Substitutions in an antibody Fv directed at UPF0122 protein E7680_05965

The target was UPF0122 protein E7680_05965 from Eubacteriales: MFEKDLKIGYLLDFYGEVLSERKRTVLDYYYNDDLSLAEIAAELGISRQAVRELISKAGEELRFLEEKLGLAERFRKTQECAGRLLELLDRNAPEGEVHQAAKELADAVR

The starting Fv, with each chain numbered sequentially, was: VH: EVQLVQSGAEVKKPGSSVKVSCKASGYLFTYFYIHWVRQAPGQGLEWIGYIFPLVGLTKYAQKFQGRVTLTSDKSTSTAYMELSSLRSEDTAVYYCARSGPTQPEYRVWGQGTTVTVSS VL: DIQMTQSPSSLSASVGDRVTITCRASEHISNILSWYQQKPGKVPKLLIYNANRLKEGVPSRFSGSGSGTDFTLTISSLQPEDVATYYCQHFYSYPSTFGQGTRLEIK

Computed backbone of the complex, before any changes:
């Protein structure tokens, strides 16, 4: 069964503009508009199998970009570290925990 | 399927509170922003605020500061908007909408929740 | 806060007409602006992002232009299904305000 990898929808936000228009369109239809393979095939005027191959190739391209550039994971980690720091500050956590969280945030942005 | 499903219509009296839910599915809930927007009858769209569920970070329009609270539950992939001290002018359709971590446009919208404030 | 002013507030046009709707920001917002279409009784839908980028699946008769403070949504040949209210929205800073809307009707 062809399975939707939800990380591709996240990567599309970061790298979608680097993709060819056709690859970006098919992923937007699939991951944002939630069209079925049949619906996408009808919209593009190609076979369902061609749609599966296009989604697969576009997804691989996004994974490759992330493997080499790591921008999405770096962004995610930075946001997570910042959120943890804010949580500790909001509950007046011990200064040592706050300092460690701040250091982790500083490390994430390097 | 990627969708935002909101709770049903509410009829409230002035001075009470309302809590609208927005259940997300088909995407990584904590990695995207959820915005709240309302539309009074015959009027335009008005931004209320956002929540970033990964960290619980919120931002509110000044007009709603002090009356609105945005929350989320990561375990159920659900965002909530609570509006207190309701007035008749709060009668509107309330929408949730998703924006990406770097792409700010709203590509996914909830179906809307009608809140009517009347005695 | 950045104010978004749309004009006109409403208009009527005939099928096949070229329709132009403008949106002016009170401050520079680069190209960080979207256009939405809301048909009667429906939720808003994205048409244009980054001022001039057509959302995937939107008919090519729609186009956007502008940057800085002055933006335009154009429908090159109006169709009956284009009856809607159109909104611009900026994302340059928070709050991300909407224009007041432009109601488009067929005459």
């Amino acid at each position: 069964m062809f399975e939707k990898d939800l990380k591709i929808g996240y990567l599309l936000d970061f790298y979608g503009e680097v993709l060819s228009e056709r690859k970006r369109t098919v992923l937007d239809y699939y991951y944002n508009d939630d069209l079925s393979l049949a619906e996408i095939a009808a919209e593009l005027g190609i076979s369902r199998q061609a749609v599966r191959e296009l989604i697969s190739k576009a997804g691989e391209e996004l994974r490759f970009l992330e493997e080499k550039l790591g921008l999405a994971e770096r962004f995610r980690k930075t946001q997570e570290c910042a959120g943890r720091l804010l949580e500790l500050l909001d509950r007046n956590a011990p200064e040592g925990e706050v300092h460690q969280a701040a250091k982790e945030l500083a490390d994430a942005v390097r | 399927e990627v969708q935002l499903v909101q709770s049903g219509a509410e009829v409230k009296k002035p001075g009470s509170s309302v809590k609208v839910s927005c259940k997300a599915s088909g995407y990584l809930f904590t990695y995207f922003y959820i915005h709240w927007v309302r539309q009074a009858p015959g009027q335009g769209l008005e931004w209320i605020g956002y929540i970033f569920p990964l960290v619980g970070l919120t931002k509110y329009a000044q007009k709603f500061q002090g009356r609105v609270t945005l929350t989320s539950d990561k375990s159920t992939s659900t965002a909530y908007m609570e509006l207190s001290s309701l007035r008749s002018e709060d009668t509107a359709v309330y929408y949730c909408a998703r924006s990406g971590p770097t792409q700010p446009e709203y590509r996914v919208w909830g179906q809307g929740t009608t809140v009517t404030v009347s005695s | 806060d950045i104010q978004m002013t749309q004009s006109p507030s409403s208009l009527s046009a005939s099928v096949g007409d070229r329709v132009t709707i403008t949106c002016r920001a009170s401050e520079h917002i680069s190209n960080i602006l979207s256009w939405y279409q809301q048909k009667p009784g429906k939720v808003p839908k994205l048409l244009i992002y980054n001022a001039n980028r057509l959302k995937e699946g939107v008919p090519s008769r729609f186009s956007g232009s502008g940057s800085g403070t002055d933006f335009t949504l154009t429908i090159s040949s109006l169709q009956p299904e284009d009856v809607a209210t159109y909104y611009c929205q900026h994302f340059y800073s928070y709050p991300s305000t909407f224009g007041q809307g432009t109601r488009l009707e067929i005459k």

All structures were computed, and each outcome reflects a prediction model's assessment of the interface rather than a measurement.

Design 1 combined H:P101→Q + H:R107→I in CDR-H3 and ranked far worse than the starting Fv, which remained the parent. (H: and L: mark the antibody's heavy and light chains; target residues have no prefix.) H:P101 had nestled against Y10, D13, F14 and F75, while H:R107 had formed a salt bridge with D28. The variant could not be placed reliably, and losing either the compact ring or the charge pair may have been responsible.

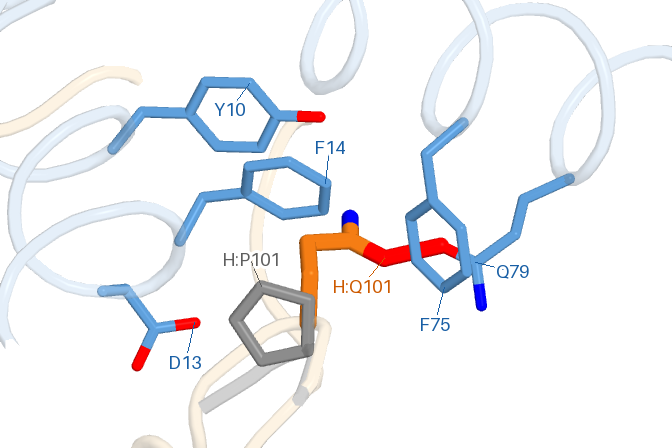
H:P101→Q near Y10, D13, F14 and F75, with the old side chain gray, the new one orange and target residues blue. In every panel, a dashed line is a polar contact in that particular model; a bond that most other predictions lack is treated as absent in the text.

Design 2, H:L28→I + H:R98→N, was predicted to destabilize the complex greatly. In the parent, H:L28 of CDR-H1 lay against L6 and K7, and H:R98 of CDR-H3 hydrogen-bonded to N32. Isoleucine branches closer to the backbone and asparagine has much less reach, but no dependable pose emerged to show which mattered.

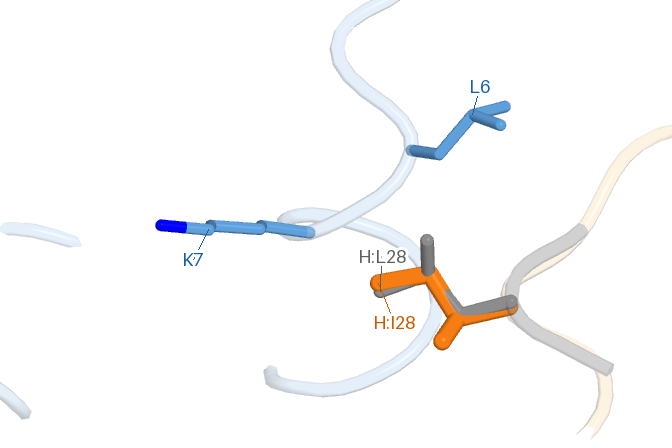
H:L28→I beside L6 and K7, with the variant laid onto the parent's pose.

Design 3 carried H:G100→L alone, and the predicted effect was strongly negative. This CDR-H3 glycine had only grazed D13, yet its replacement left the binding mode uncertain. The loop probably lacked room for leucine or needed a backbone conformation that glycine adopts more easily.

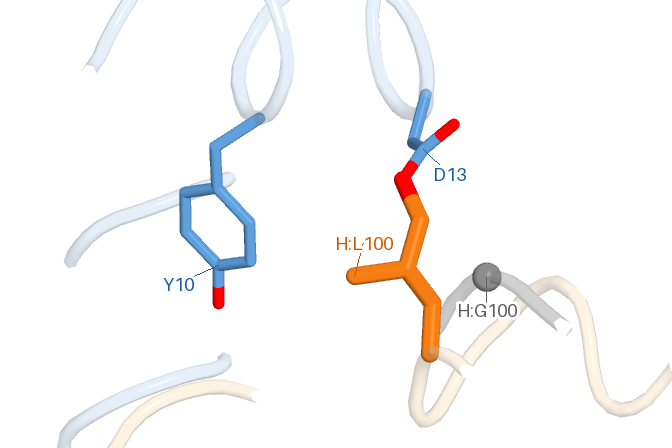
H:G100→L with Y10 and D13.

Design 4, H:G26→Y + H:V108→D, was a much poorer predicted binder. H:G26 in CDR-H1 had lightly touched L6, as H:V108 in CDR-H3 had N32. Such marginal contacts did not explain the result, and no reliable pose was found. Added bulk or charge may have disturbed the loops themselves.

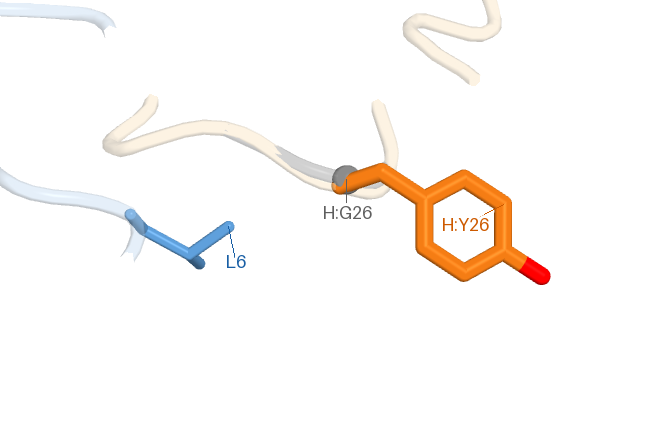
H:G26→Y near L6, with the variant superimposed on the parent's pose.

Design 5 introduced H:L54→D in CDR-H2 and was predicted to be neutral. Leucine had packed against Q79, whereas aspartate merely brushed R76, Q79 and E80. New packing appeared between H:Y31 and K7 and between L:Y49 and E17. The leucine contact thus seemed dispensable, although the parent was kept.

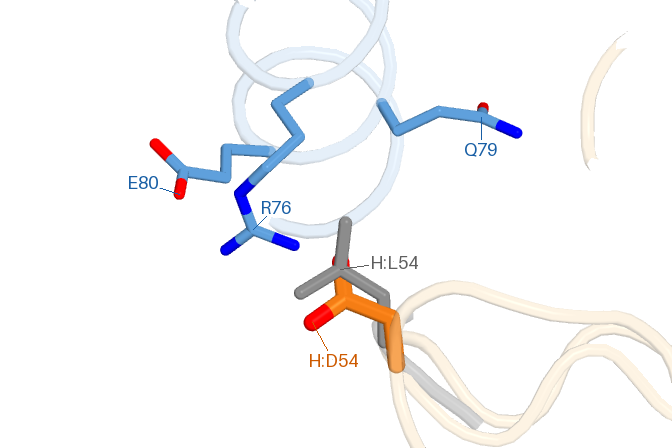
H:L54→D beside R76, Q79 and E80.

Design 6 paired H:G26→R + H:F32→S, both in CDR-H1, and ranked far worse. H:F32 had rested against Y10, and a small polar serine could hardly supply the same surface. That loss was a plausible cause, but the pose was uncertain and the arginine may also have contributed.

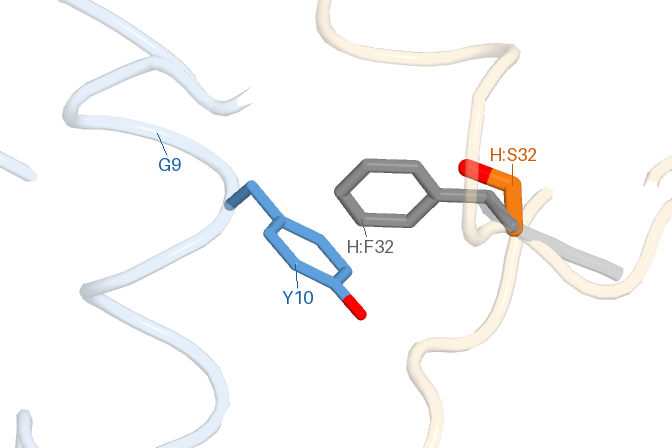
H:F32→S with G9 and Y10.

Design 7, H:R98→Y + L:K55→R, was predicted to be strongly deleterious. It replaced both the arginine bonded to N32 and the CDR-L2 lysine that formed salt bridges with D28 and D33, leaving no trustworthy pose. The light-chain substitution conserved charge but changed shape, so neither could be assumed harmless.

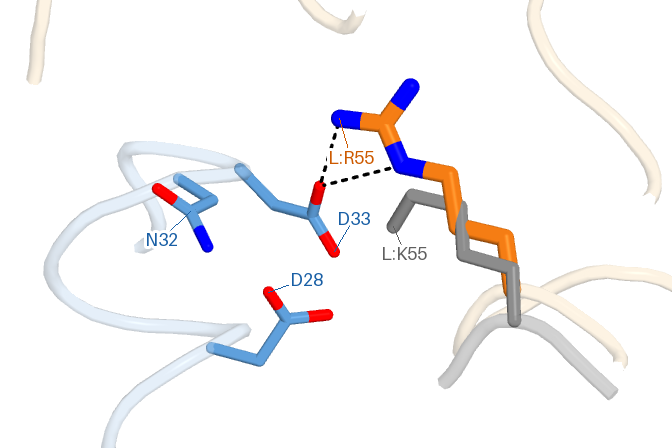
L:K55→R near D28, N32 and D33.

Design 8 made the single substitution H:G26→F and ranked worse. The glycine had scarcely reached L6, and the variant had no well-defined pose. Together with the tyrosine and arginine designs, this suggested that the start of CDR-H1 needed glycine's small size or backbone freedom.

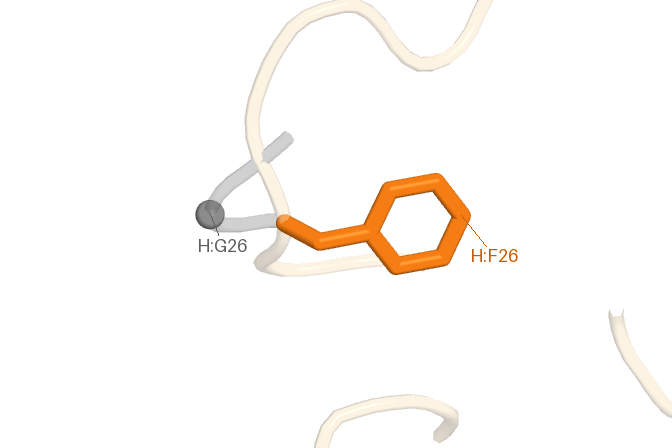
H:G26→F, with no target residue close enough to be drawn.

Design 9, H:T30→N in CDR-H1, was predicted to stabilize the complex. Neither residue made steady contact with the target, although H:F52 in CDR-H2 gained packing against F75. The benefit was presumably indirect, perhaps through a shift in the neighboring loops. This design became the parent.

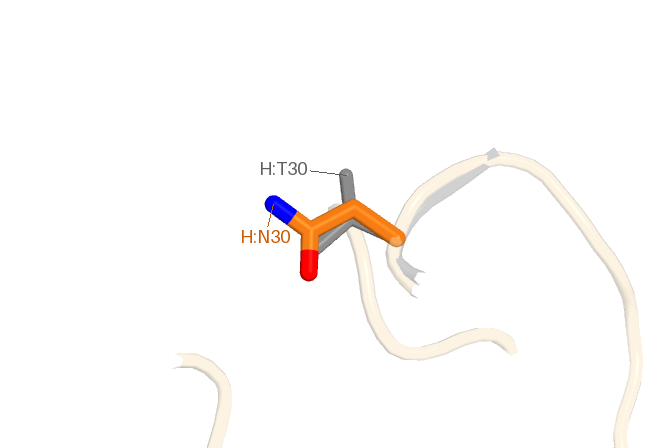
H:T30→N, with no target residue within drawing distance.

Design 10 combined H:F32→Y + H:T102→L and was a poorer predicted binder than that parent. Tyrosine kept the Y10 packing and added hydrogen bonds to the backbone of G9 and Y10. In CDR-H3, leucine retained the F14 contact and the bond from its own backbone to D13, but lost threonine's other hydrogen bonds to D13. The new bonds evidently did not outweigh the costs of the pair.

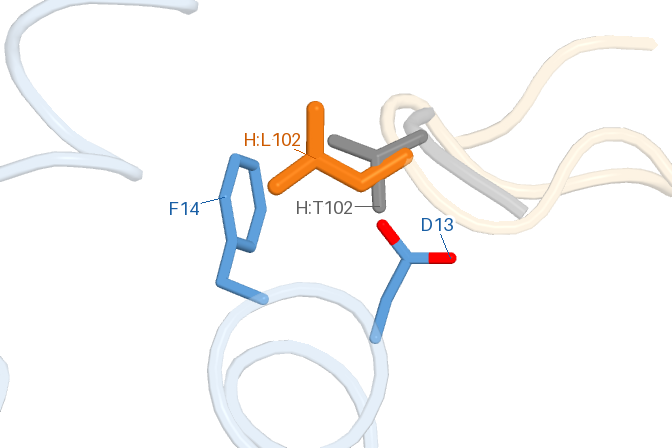
H:T102→L against D13 and F14.

For design 11, H:Y31→W + H:L54→T, the predicted effect was negative. Tryptophan preserved the CDR-H1 contacts with Y10 and R76 and extended to Q79 and E80, while threonine lost leucine's faint contacts with R76, Q79 and E80. The contacts offered no clear explanation, since broader aromatic packing accompanied a lower rank.

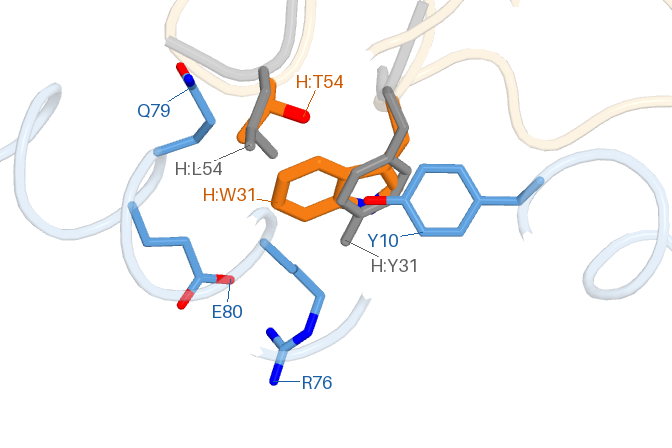
H:Y31→W + H:L54→T with Y10, R76, Q79 and E80.

Design 12, H:F32→I + L:E56→L, was predicted to destabilize the complex severely. L:E56 in CDR-L2 had formed a salt bridge with R24 and lain against T25 and the like-charged D28. Leucine could not keep that bridge, and isoleucine removed the aromatic partner of Y10. Either loss could have mattered, and the variant could not be docked with confidence.

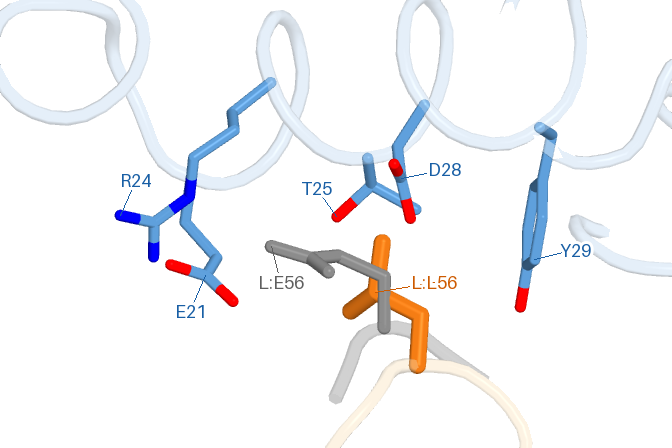
L:E56→L near R24, T25, D28 and Y29.

Design 13 carried H:G26→S + H:T102→I and ranked worse. Serine made no steady contact. Isoleucine packed against F14 and F75, but of the hydrogen bonds to D13 it kept only the one from its own backbone. Elsewhere, H:V2 lost its backbone bond to D34 and H:F52 left F75. Since every replacement of H:G26 had accompanied a decline, isoleucine was not necessarily the cause.

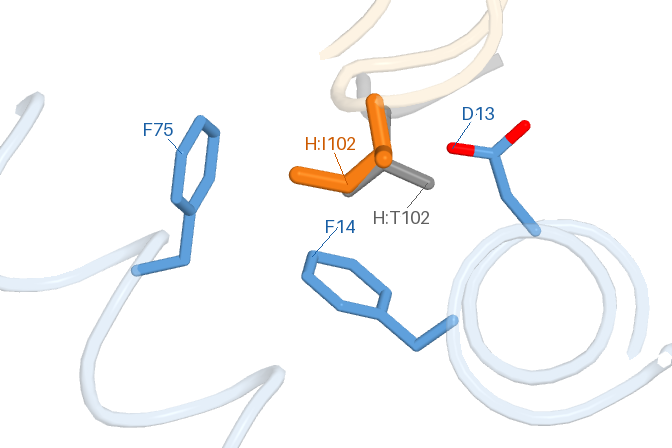
H:T102→I with D13, F14 and F75.

Design 14, H:S99→K + H:T102→V in CDR-H3, was predicted to be beneficial. Neither serine nor lysine steadily touched the target. Valine kept the bond from its backbone to D13 and packed against D13 and F14, while H:Y33 gained contact with F75 and L:Y49 packed against E17. Threonine's hydroxyl therefore appeared dispensable. Valine, close to threonine in shape, may have fitted better than the larger leucine or isoleucine, although an indirect benefit from lysine was also possible. Both substitutions were carried forward.

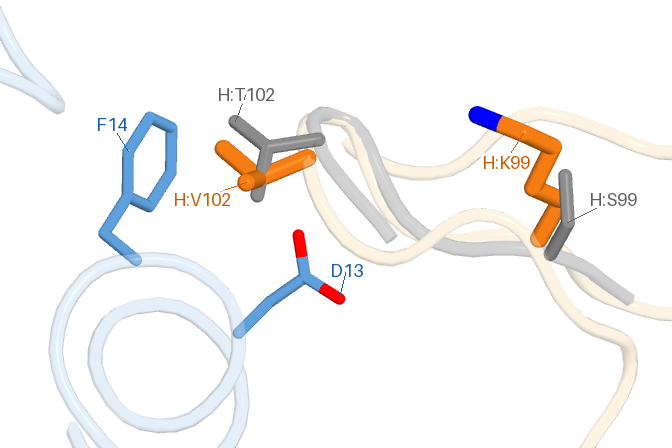
H:S99→K + H:T102→V with D13 and F14.

Design 15 joined H:L28→V + H:Y33→W in CDR-H1 and was a poorer predicted binder. Valine touched K7 as well as L6, and tryptophan reached Q79 as well as F75. However, H:F52 lost its packing against F75, as did H:V2 against D34. The larger ring may have gained its contacts at the expense of H:F52.

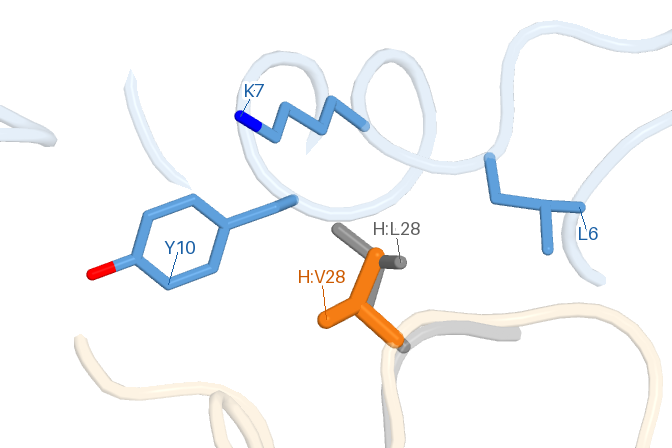
H:L28→V near L6, K7 and Y10.

Design 16, H:F32→A + H:F52→L, ranked far worse. Leucine preserved the contacts with F75 and Q79, but alanine no longer reached Y10. The hydrogen bond from H:R98 to N32 also vanished, and H:V2 moved from D34 to N32. This pattern pointed toward the loss of H:F32, although that substitution was not tested alone.

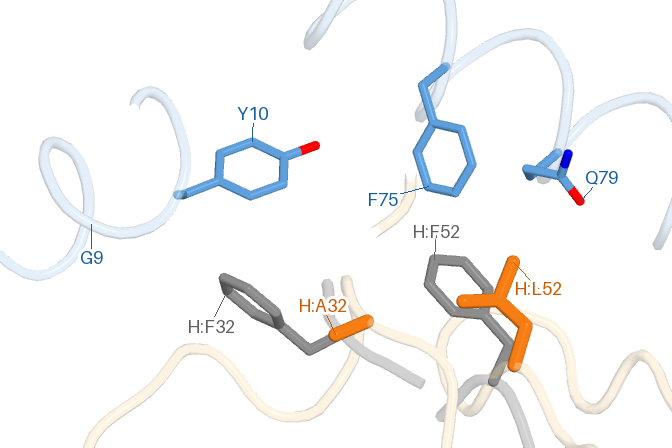
H:F32→A + H:F52→L with G9, Y10, F75 and Q79.

Design 17 introduced H:Q103→R + H:E105→I in CDR-H3, and the predicted effect was positive. Like glutamine, arginine packed against D13 and bonded to it through its own backbone. It lost the bond to the backbone of D13 but added salt bridges with E17 and D28, despite lying near R24. H:R107 gained packing against D28 and N32, while L:K55 gave up its D28 bridge. Neither residue at H:105 made steady contact, but both substitutions made the loop more positive, which plausibly suited this acidic surface. This design became the parent.

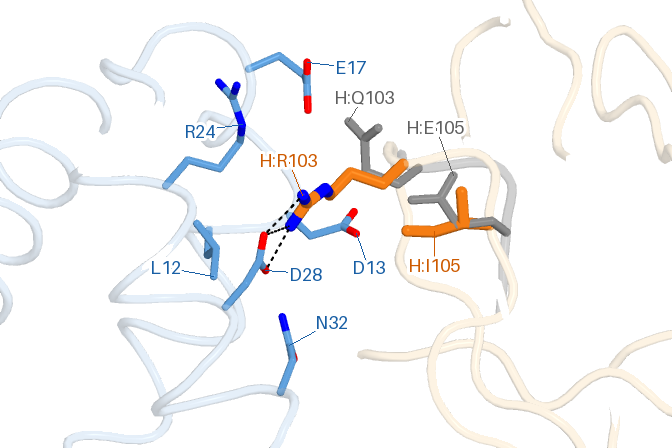
H:Q103→R + H:E105→I with D13, E17, R24, D28 and N32.

Design 18, H:Y33→H + H:P101→V, was predicted to be strongly deleterious. Histidine lost the F75 contact, as did H:F52. Valine still met Y10, D13 and F75 and gained a backbone hydrogen bond to D13, but no longer touched F14. The new bond apparently could not compensate for reduced packing or the loss of proline's rigidity.

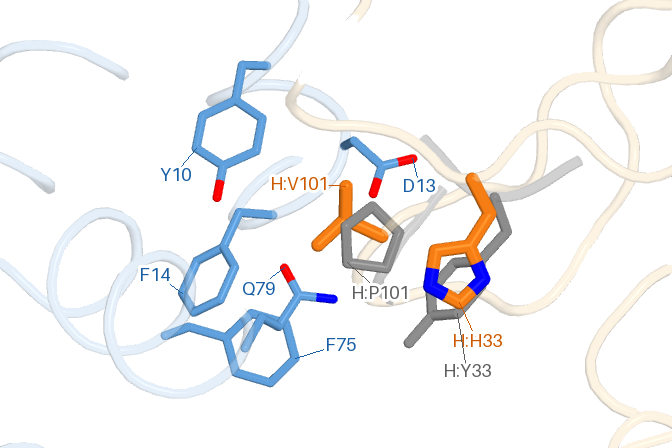
H:Y33→H + H:P101→V with Y10, D13, F14, F75 and Q79.

The best overall was design 17, which carried H:T30→N + H:S99→K + H:T102→V + H:Q103→R + H:E105→I. It ranked far better than the starting Fv, and its interface was predicted with confidence.

Its sequence was: VH: EVQLVQSGAEVKKPGSSVKVSCKASGYLFNYFYIHWVRQAPGQGLEWIGYIFPLVGLTKYAQKFQGRVTLTSDKSTSTAYMELSSLRSEDTAVYYCARKGPVRPIYRVWGQGTTVTVSS VL: DIQMTQSPSSLSASVGDRVTITCRASEHISNILSWYQQKPGKVPKLLIYNANRLKEGVPSRFSGSGSGTDFTLTISSLQPEDVATYYCQHFYSYPSTFGQGTRLEIK

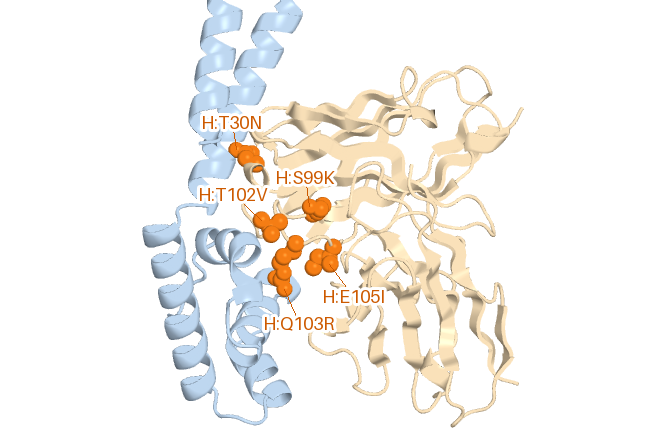
The final complex, with the target pale blue, the binder pale orange and side chains that differ from the start as orange spheres.

The predictions favored a binder that matched two kinds of surface on the target's helices. Around Y10, F14 and F75, they favored compact nonpolar residues in CDR-H3, namely proline at H:101 and valine at H:102, supported by aromatic rings at H:31, H:32, H:33 and H:52. On the acidic surface, they favored backbone hydrogen bonds from H:102 and H:103 to D13, with positive side chains at H:103, H:107, L:53 and L:55 facing E17, D28 and D33. Hydrogen bonds from H:R98 to N32 and L:Y49 to E17 added to this network, and asparagine at H:30 appeared to help without touching the target.

The predictions disfavored bulky replacements for H:G26 and H:G100. On the less direct evidence of paired substitutions, they also argued against removing the ring at H:32, replacing H:P101 or H:R98, exceeding valine's size at H:102, or enlarging H:Y31 or H:Y33 to tryptophan.